# Shaping a minibinder for a Pseudomonas thermotolerans NTF2-family protein

How can a small protein cover a surface that is partly oily and partly charged? The target, a nuclear transport factor 2 family protein from Pseudomonas thermotolerans, presents strands where leucine, alanine and phenylalanine lie close to acidic and basic side chains. A binder must shield the nonpolar groups from water while leaving the charges solvated or paired.

Target sequence: MSPMQLISETLKRLGRLHALALEEFGAAFAADYRQCVDGVELDRAGFLRHLEALRAATRYLEVRILAAASEGGQVFTHHLVEVEKTDGHRARVEVLARFQVADGLIRRCDELTRLLAGSAADRDLGSRC

The starting binder has 63 residues, with a short strand followed by two helices: MSEEEGLEYIFITRKQARAFGKILREFVEDAKKRGDPETVERLADLLAKLFERFVRLAARRER

Predicted structure:
């Protein structure tokens, strides 16, 4: 599986967050995985806790890949994340991301996010734990 | 998803490349409200450099 295919499938799995087995999903990430979202850094365990928090705070989530490219073990994506929160309000986040892939595992992700729809309280959806 | 050899990509166009700098600056301004400004600027620089490389690779494919 190419780095591009791995990242595309990973993002599609994230769109199915509410049916996702997080322990199994976490196996796609290196033990020393690091993620930086809008300046907030998380390790692998922190990232999985973020996903648990996001699942608990939402009824539903969609991910749509707008553009992607890869070279070597690096993958760039431009994608949208839409959520419906447990209170019924919706938010939409635009993401620019760079992933580093090595040995079939995701080792690093660096993201910048932008809230396209929602309230000021939703500005940290990409990093909330 | 395209499977073109030498460059693995989906949906990067020249129009997106020309607009990228403006979009990236908008992302940076929004992100600084939520995170460490120095770290956000470092991420933006990384993304800009990576995107420039992908634009050059995409342009070669279109020839």
């Amino acid at each position: 599986m190419s780095p591009m295919q791995l990242i595309s499938e990973t993002l599609k799995r994230l769109g199915r967050l509410h049916a996702l087995a997080l322990e199994e999903f976490g196996a796609a990430f290196a033990a020393d995985y690091r993620q930086c979202v809008d300046g907030v850094e998380l390790d692998r365990a922190g990232f999985l806790r973020h996903l648990e928090a996001l699942r608990a705070a939402t009824r539903y989530l969609e991910v749509r890949i707008l553009a992607a490219a890869s070279e070597g073990g690096q993958v760039f994506t431009h994608h949208l994340v839409e959520v419906e929160k447990t209170d019924g309000h919706r938010a939409r986040v635009e993401v620019l991301a760079r992933f580093q892939v090595a040995d079939g595992l995701i080792r690093r992700c660096d993201e910048l996010t932008r809230l396209l729809a929602g309230s000021a309280a939703d500005r940290d959806l990409g990093s909330r734990c | 998803m395209s499977e073109e050899e030498g460059l693995e990509y989906i949906f990067i166009t020249r129009k997106q490349a020309r607009a990228f700098g403006k979009i990236l600056r908008e992302f940076v301004e929004d992100a600084k409200k939520r995170g460490d400004p120095e770290t956000v600027e470092r991420l933006a620089d990384l993304l800009a450099k990576l995107f420039e490389r992908f634009v050059r690779l995409a342009a070669r494919r279109e020839r």

All structures and binding effects here are computational predictions, with no experimental measurements behind them. Substitutions are always in the binder, and each design is made from and compared with the template, the best design so far.

## 1. What does A44M do in the second helix?

A44M is computed to be strongly unfavorable. The alanine only grazes target L112, and with methionine no reliable bound arrangement emerges. The longer side chain may not fit.

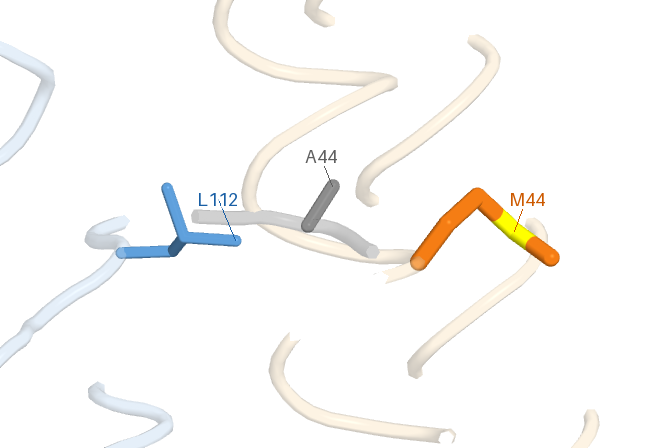
A44M near target L112, with the old side chain gray, the new one orange and target residues blue. These views use one predicted model apiece and draw its polar contacts as dashes; the discussion ignores those that don't recur across predictions.

## 2. How does R34Y+L50F+F51N fare?

This combination is computed to be strongly unfavorable, and its placement is uncertain. In the first helix, R34 forms a salt bridge with target D38 and hydrogen bonds to T113 and the R123 backbone. In the second, L50 and F51 cover target F76. Tyrosine cannot supply the charge and asparagine offers little nonpolar surface, but the individual costs are unknown.

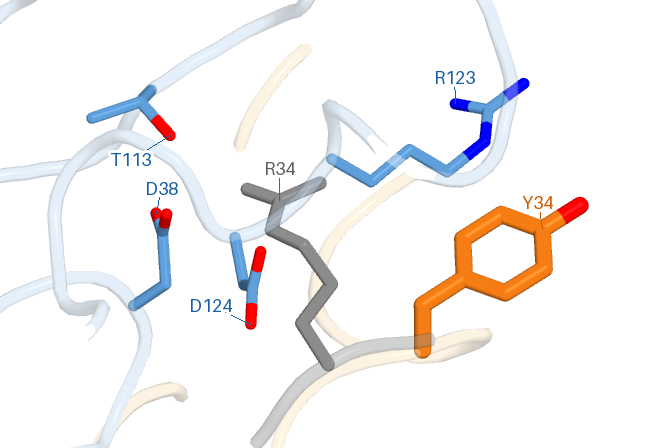
R34Y, overlaid on the template pose, with target D38, T113 and R123.

## 3. What follows from V28M in the first helix?

V28M is computed to be unfavorable. Valine lightly touches target L112, and the methionine variant has no dependable pose. So faint an original contact does little to explain the result.

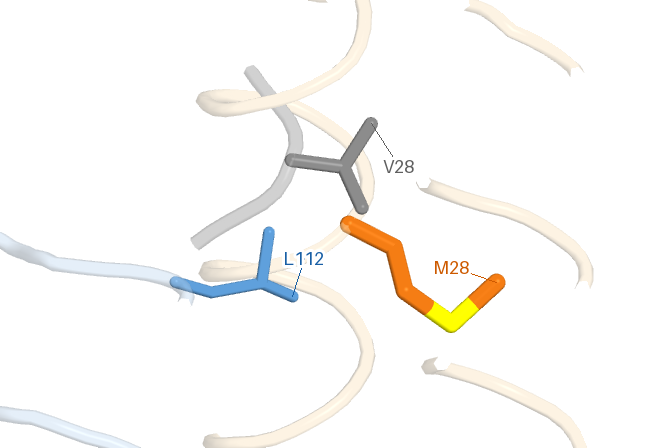
V28M beside target L112.

## 4. What is the effect of Y9M+V40Y+L43M?

Together they are computed to be unfavorable, and the docking is unresolved. Y9 on the strand skims the target, while in the second helix V40 meets target D38 and L43 rests against C36, D110 and L112. A bulky ring or a more flexible chain could disturb that fit.

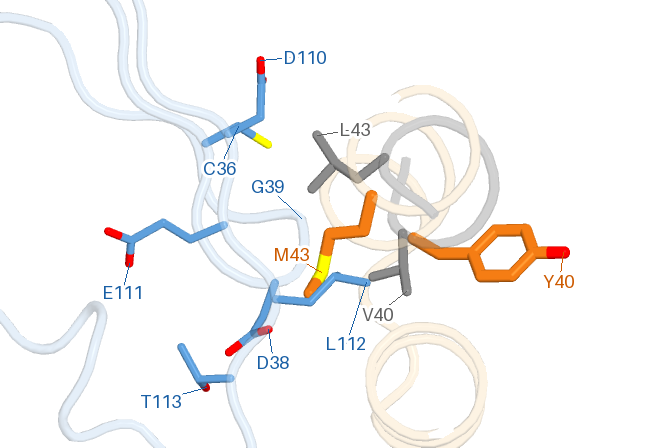
L43M and V40Y, overlaid on the template pose, with target C36, D38, D110 and L112.

## 5. How does A31K compare with the template?

The substitution is computed to be unfavorable. A31 in the first helix sits against target D38, so lysine might seem a natural salt-bridge partner, yet no trustworthy complex results. Space may matter more than charge here.

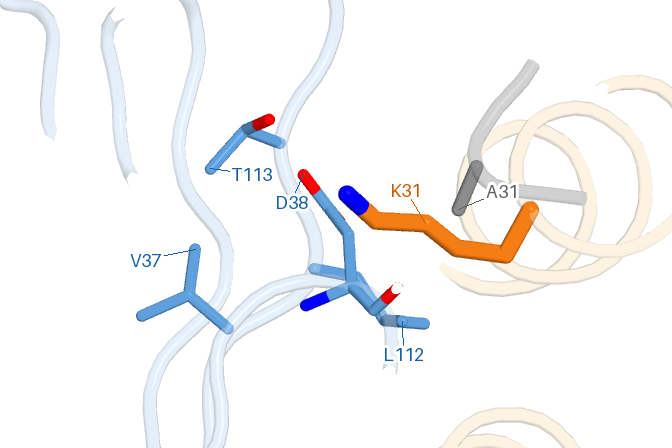
A31K, overlaid on the template pose, near target D38.

## 6. What happens with M1Y+I10V+L47E?

This design is computed to be strongly unfavorable and has no settled binding mode. M1 makes no lasting target contact and I10 only weak ones, whereas L47 in the second helix nestles against target L96, A97 and L112. Burying a carboxylate there is a plausible cost, though it is not isolated.

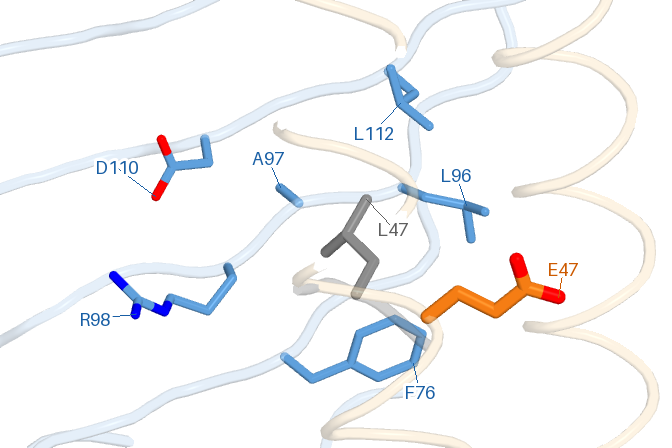
L47E, overlaid on the template pose, with target L96, A97 and L112.

## 7. What does L47Q do alone?

L47Q is computed to be strongly unfavorable. Leucine's fit against target L96, A97 and L112 gives way to an uncertain pose. Glutamine is uncharged, which suggests that even a neutral polar group suits this nonpolar patch poorly.

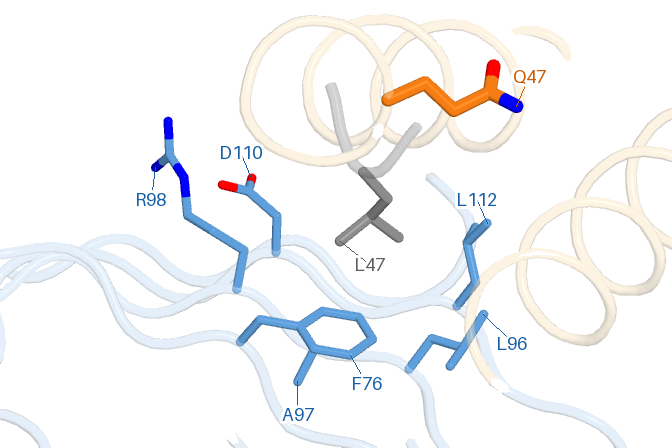
L47Q, overlaid on the template pose, with target L96, A97 and L112.

## 8. How does the first helix respond to F20L+D30S+A31L?

The set is computed to be strongly unfavorable, with no clear placement. F20 covers target F76 and L96, D30 pairs with target R123, and A31 adjoins target D38. The design removes a ring, drops a charge and enlarges a small residue, and any of these could contribute.

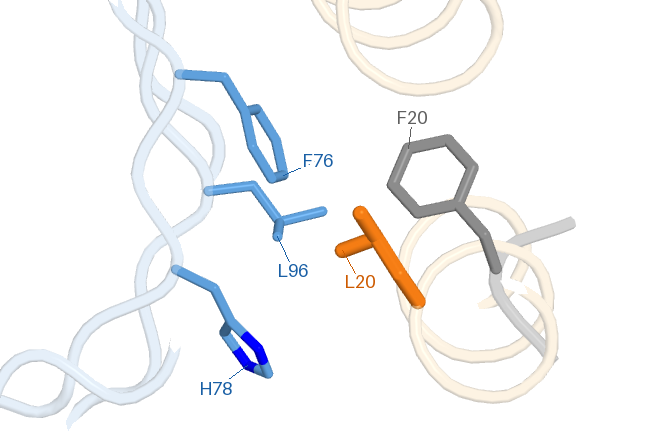
F20L, overlaid on the template pose, with target F76, H78 and L96.

## 9. What comes of L24M+A31M+F54N?

These substitutions are computed to be strongly unfavorable, leaving the bound geometry in doubt. L24 brushes target L96 and L112, while F54 in the second helix spreads across target A69, S70, E71 and F76. Asparagine probably cannot cover as much, and methionine may crowd the A31 site.

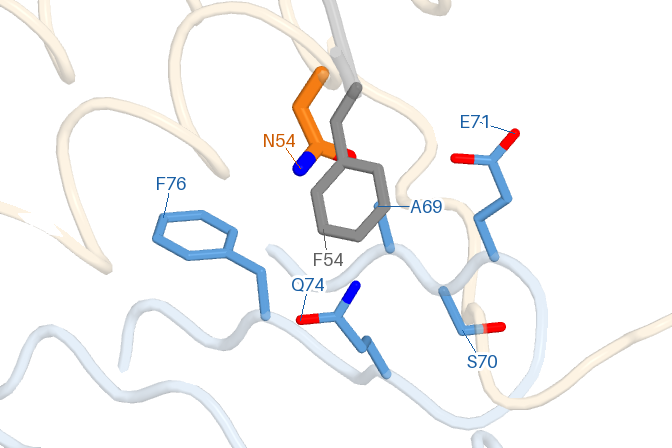
F54N, overlaid on the template pose, with target A69, S70, E71 and F76.

## 10. What does E8W do on the strand?

E8W is computed to be unfavorable. Glutamate makes only glancing contact with target M4, A69 and S70. Tryptophan offers more surface but yields no reliable pose, and the contacts do not reveal why.

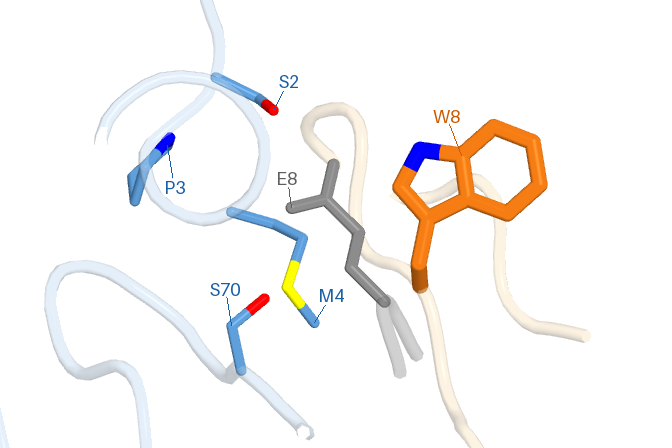
E8W near target M4 and S70.

## 11. How does E8I+A31Y+R34P fare?

The combination is computed to be strongly unfavorable, and its docking is uncertain. Besides altering the strand and enlarging A31, it removes the arginine that links to target D38, T113 and R123. Proline also lacks a backbone NH and may distort the first helix, though the effects cannot be separated.

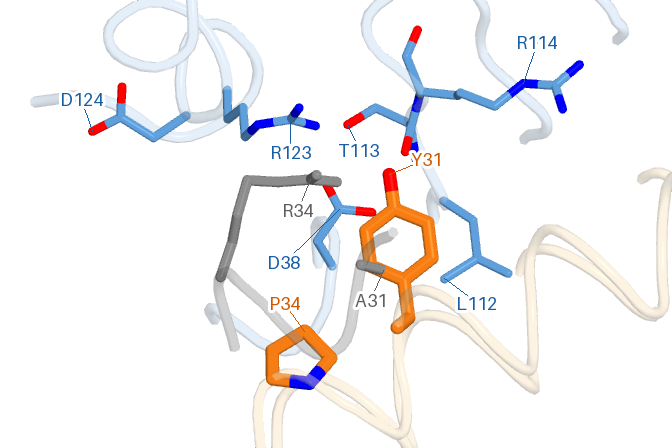
R34P and A31Y, overlaid on the template pose, with target D38, T113 and R123.

## 12. What is the effect of L47R?

Arginine here is computed to be unfavorable, with no dependable complex. Its long chain has some hydrocarbon character, but its charged tip is probably a poor substitute for leucine against target L96, A97 and L112.

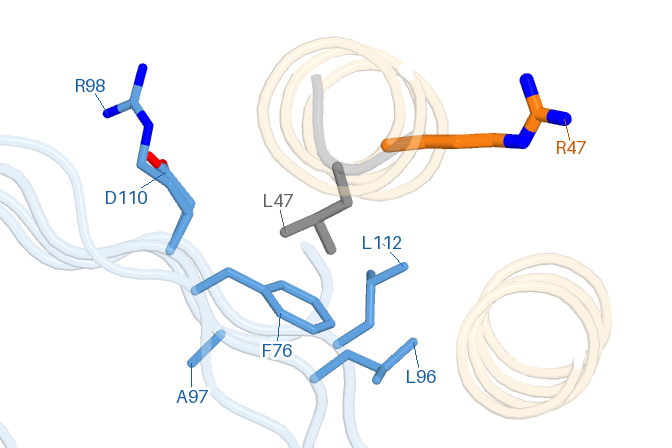
L47R, overlaid on the template pose, with target L96, A97 and L112.

## 13. What follows from Y9F?

Y9F is computed to be about neutral, so the template stays. Tyrosine on the strand grazes target M4, A68 and A69, while phenylalanine settles against M4. The hydroxyl appears to contribute little.

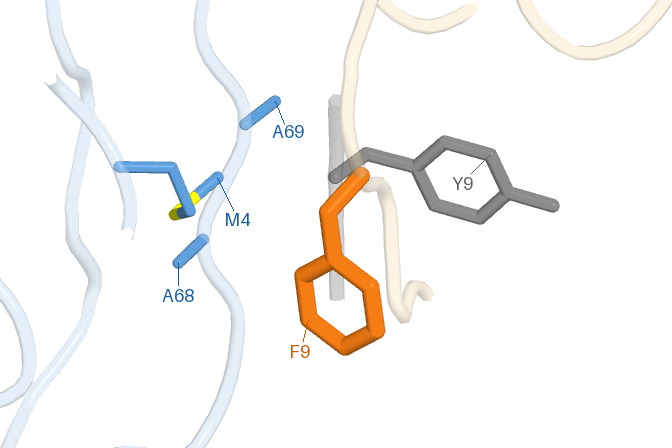
Y9F with target M4, A68 and A69.

## 14. How does E8F compare?

E8F is computed to be unfavorable. Glutamate's light contacts with target M4, A69 and S70 give way to an unresolved pose. As with tryptophan, losing a charged, water-friendly side chain may matter, but the contacts cannot establish that.

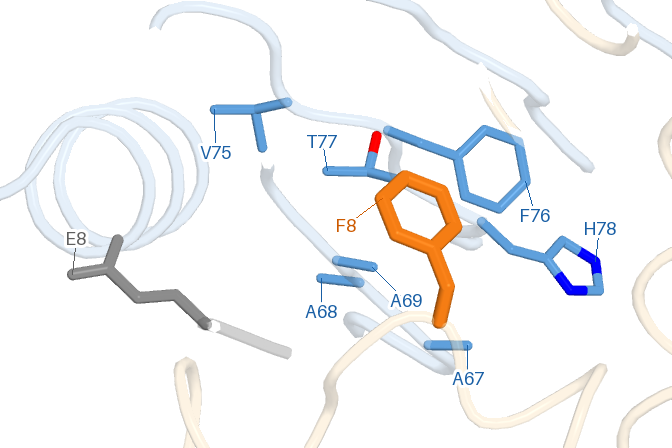
E8F, overlaid on the template pose, with target A68, A69 and F76.

## 15. What happens with E8Y+F27L+D36Y?

This design is computed to be unfavorable and cannot be placed with confidence. E8 and the loop residue D36 touch the target lightly, but F27 in the first helix spans target E94 to L96 and L112 to R114. Leucine may underfill that space, although other aromatics at position 8 are already unfavorable alone.

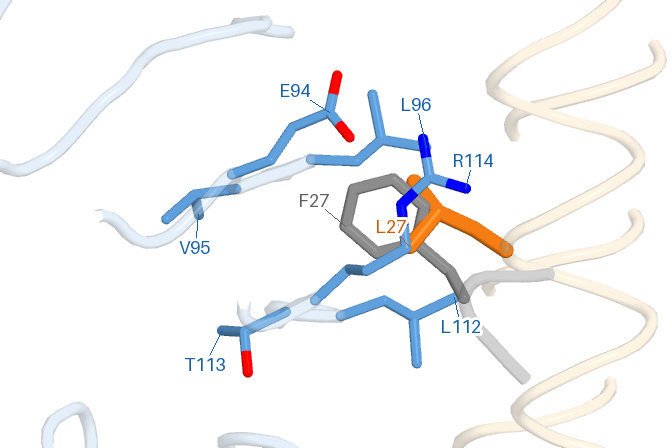
F27L with target E94, L96, L112 and R114.

## 16. What does I12L+L43W+L47Y do?

The trio is computed to be unfavorable, without a clear binding mode. I12, in the loop after the strand, contacts target A69 and F76, while L43 and L47 share target L112. Large rings on neighboring helical turns may overfill that region.

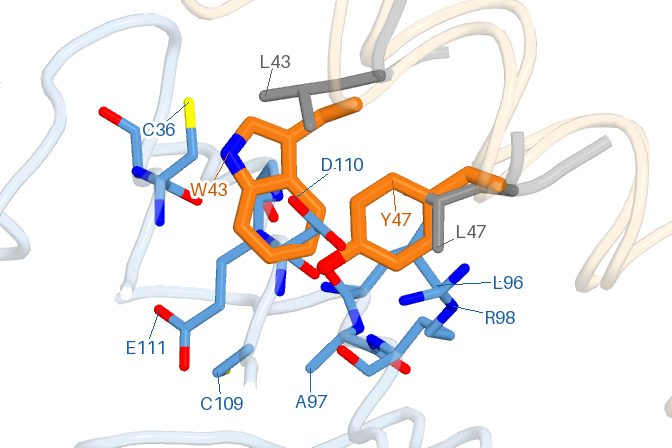
L43W and L47Y, overlaid on the template pose, with target C36, L96, D110 and L112.

## 17. What comes of Q16Y in the first helix?

Q16Y is computed to be strongly favorable and becomes the template. Glutamine only skims target A67, whereas tyrosine lies against A67 and H78 and hydrogen bonds to H78. A ring with a polar tip seems to suit this pairing of a methyl group and a histidine. Elsewhere, binder V40, L46 and L47 lose contact with target D38, D110 and L96, respectively.

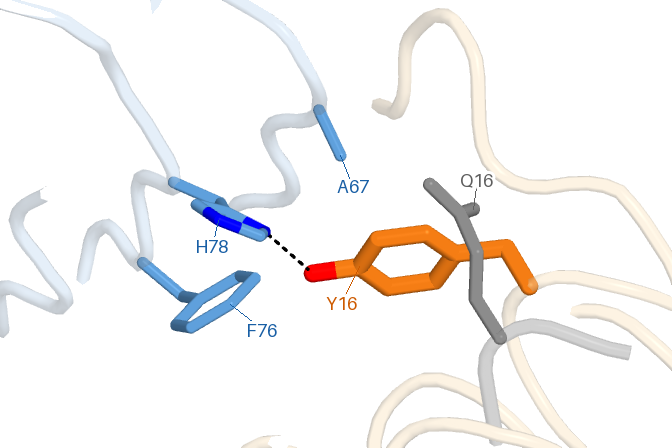
Q16Y with target A67, F76 and H78.

## 18. What is the effect of G6D+F11N+E62A?

On the Y16 template, this set is computed to be strongly favorable and is carried forward. In the loop before the strand, glycine's faint contacts give way to a hydrogen bond from D6 to the target G72 backbone. After the strand, F11 leans on target L66, while N11 hydrogen bonds to its backbone and touches A67. Position 62 has no steady contact either way.

The new hydrogen bonds may secure both ends of the strand, despite D6 and binder E3 now lying near the like-charged target E71. No substitution can be credited individually.

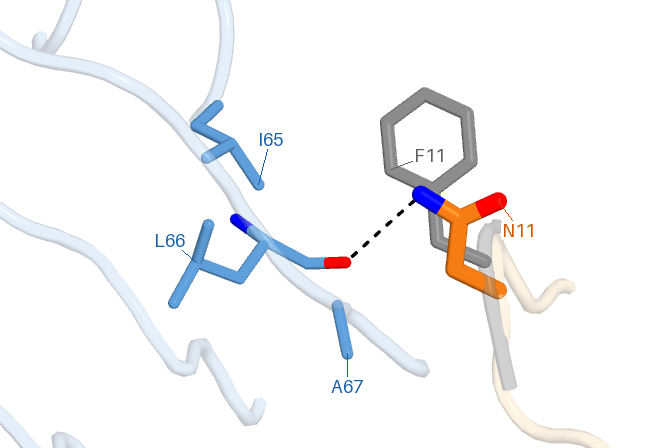
F11N with target I65, L66 and A67.

## What does this target want from a binder?

The best design overall carries G6D+F11N+Q16Y+E62A. It is computed to be strongly favorable relative to the start, with a confidently predicted interface.

Final sequence: MSEEEDLEYINITRKYARAFGKILREFVEDAKKRGDPETVERLADLLAKLFERFVRLAARRAR

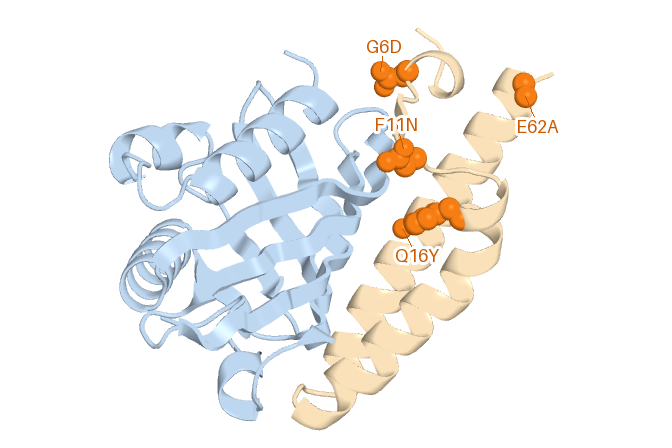
The final complex, with the target pale blue, the binder pale orange and side chains that differ from the start as orange spheres.

The predictions favor a nonpolar center, with binder L47 against target L96, A97 and L112, flanked by L43 and L50. Binder F20, F27, F51 and F54 add aromatic cover, although these rings and the flanking leucines are changed only in combinations. Tyrosine at position 16, reaching target H78, is the one gain traced to a single substitution.

Around that center, the favored design has polar partners. Binder E26, D30, R34 and R53 pair with target R114, R123, D38 and E71, respectively. The strand makes backbone hydrogen bonds from binder E8 and I10 to target S70 and A68, with D6 and N11 bonding to target backbone at either end.

The predictions argue against polar or charged side chains at position 47, aromatics at position 8, and longer side chains at positions 28, 31 and 44. A light contact does not always mean there is room to grow.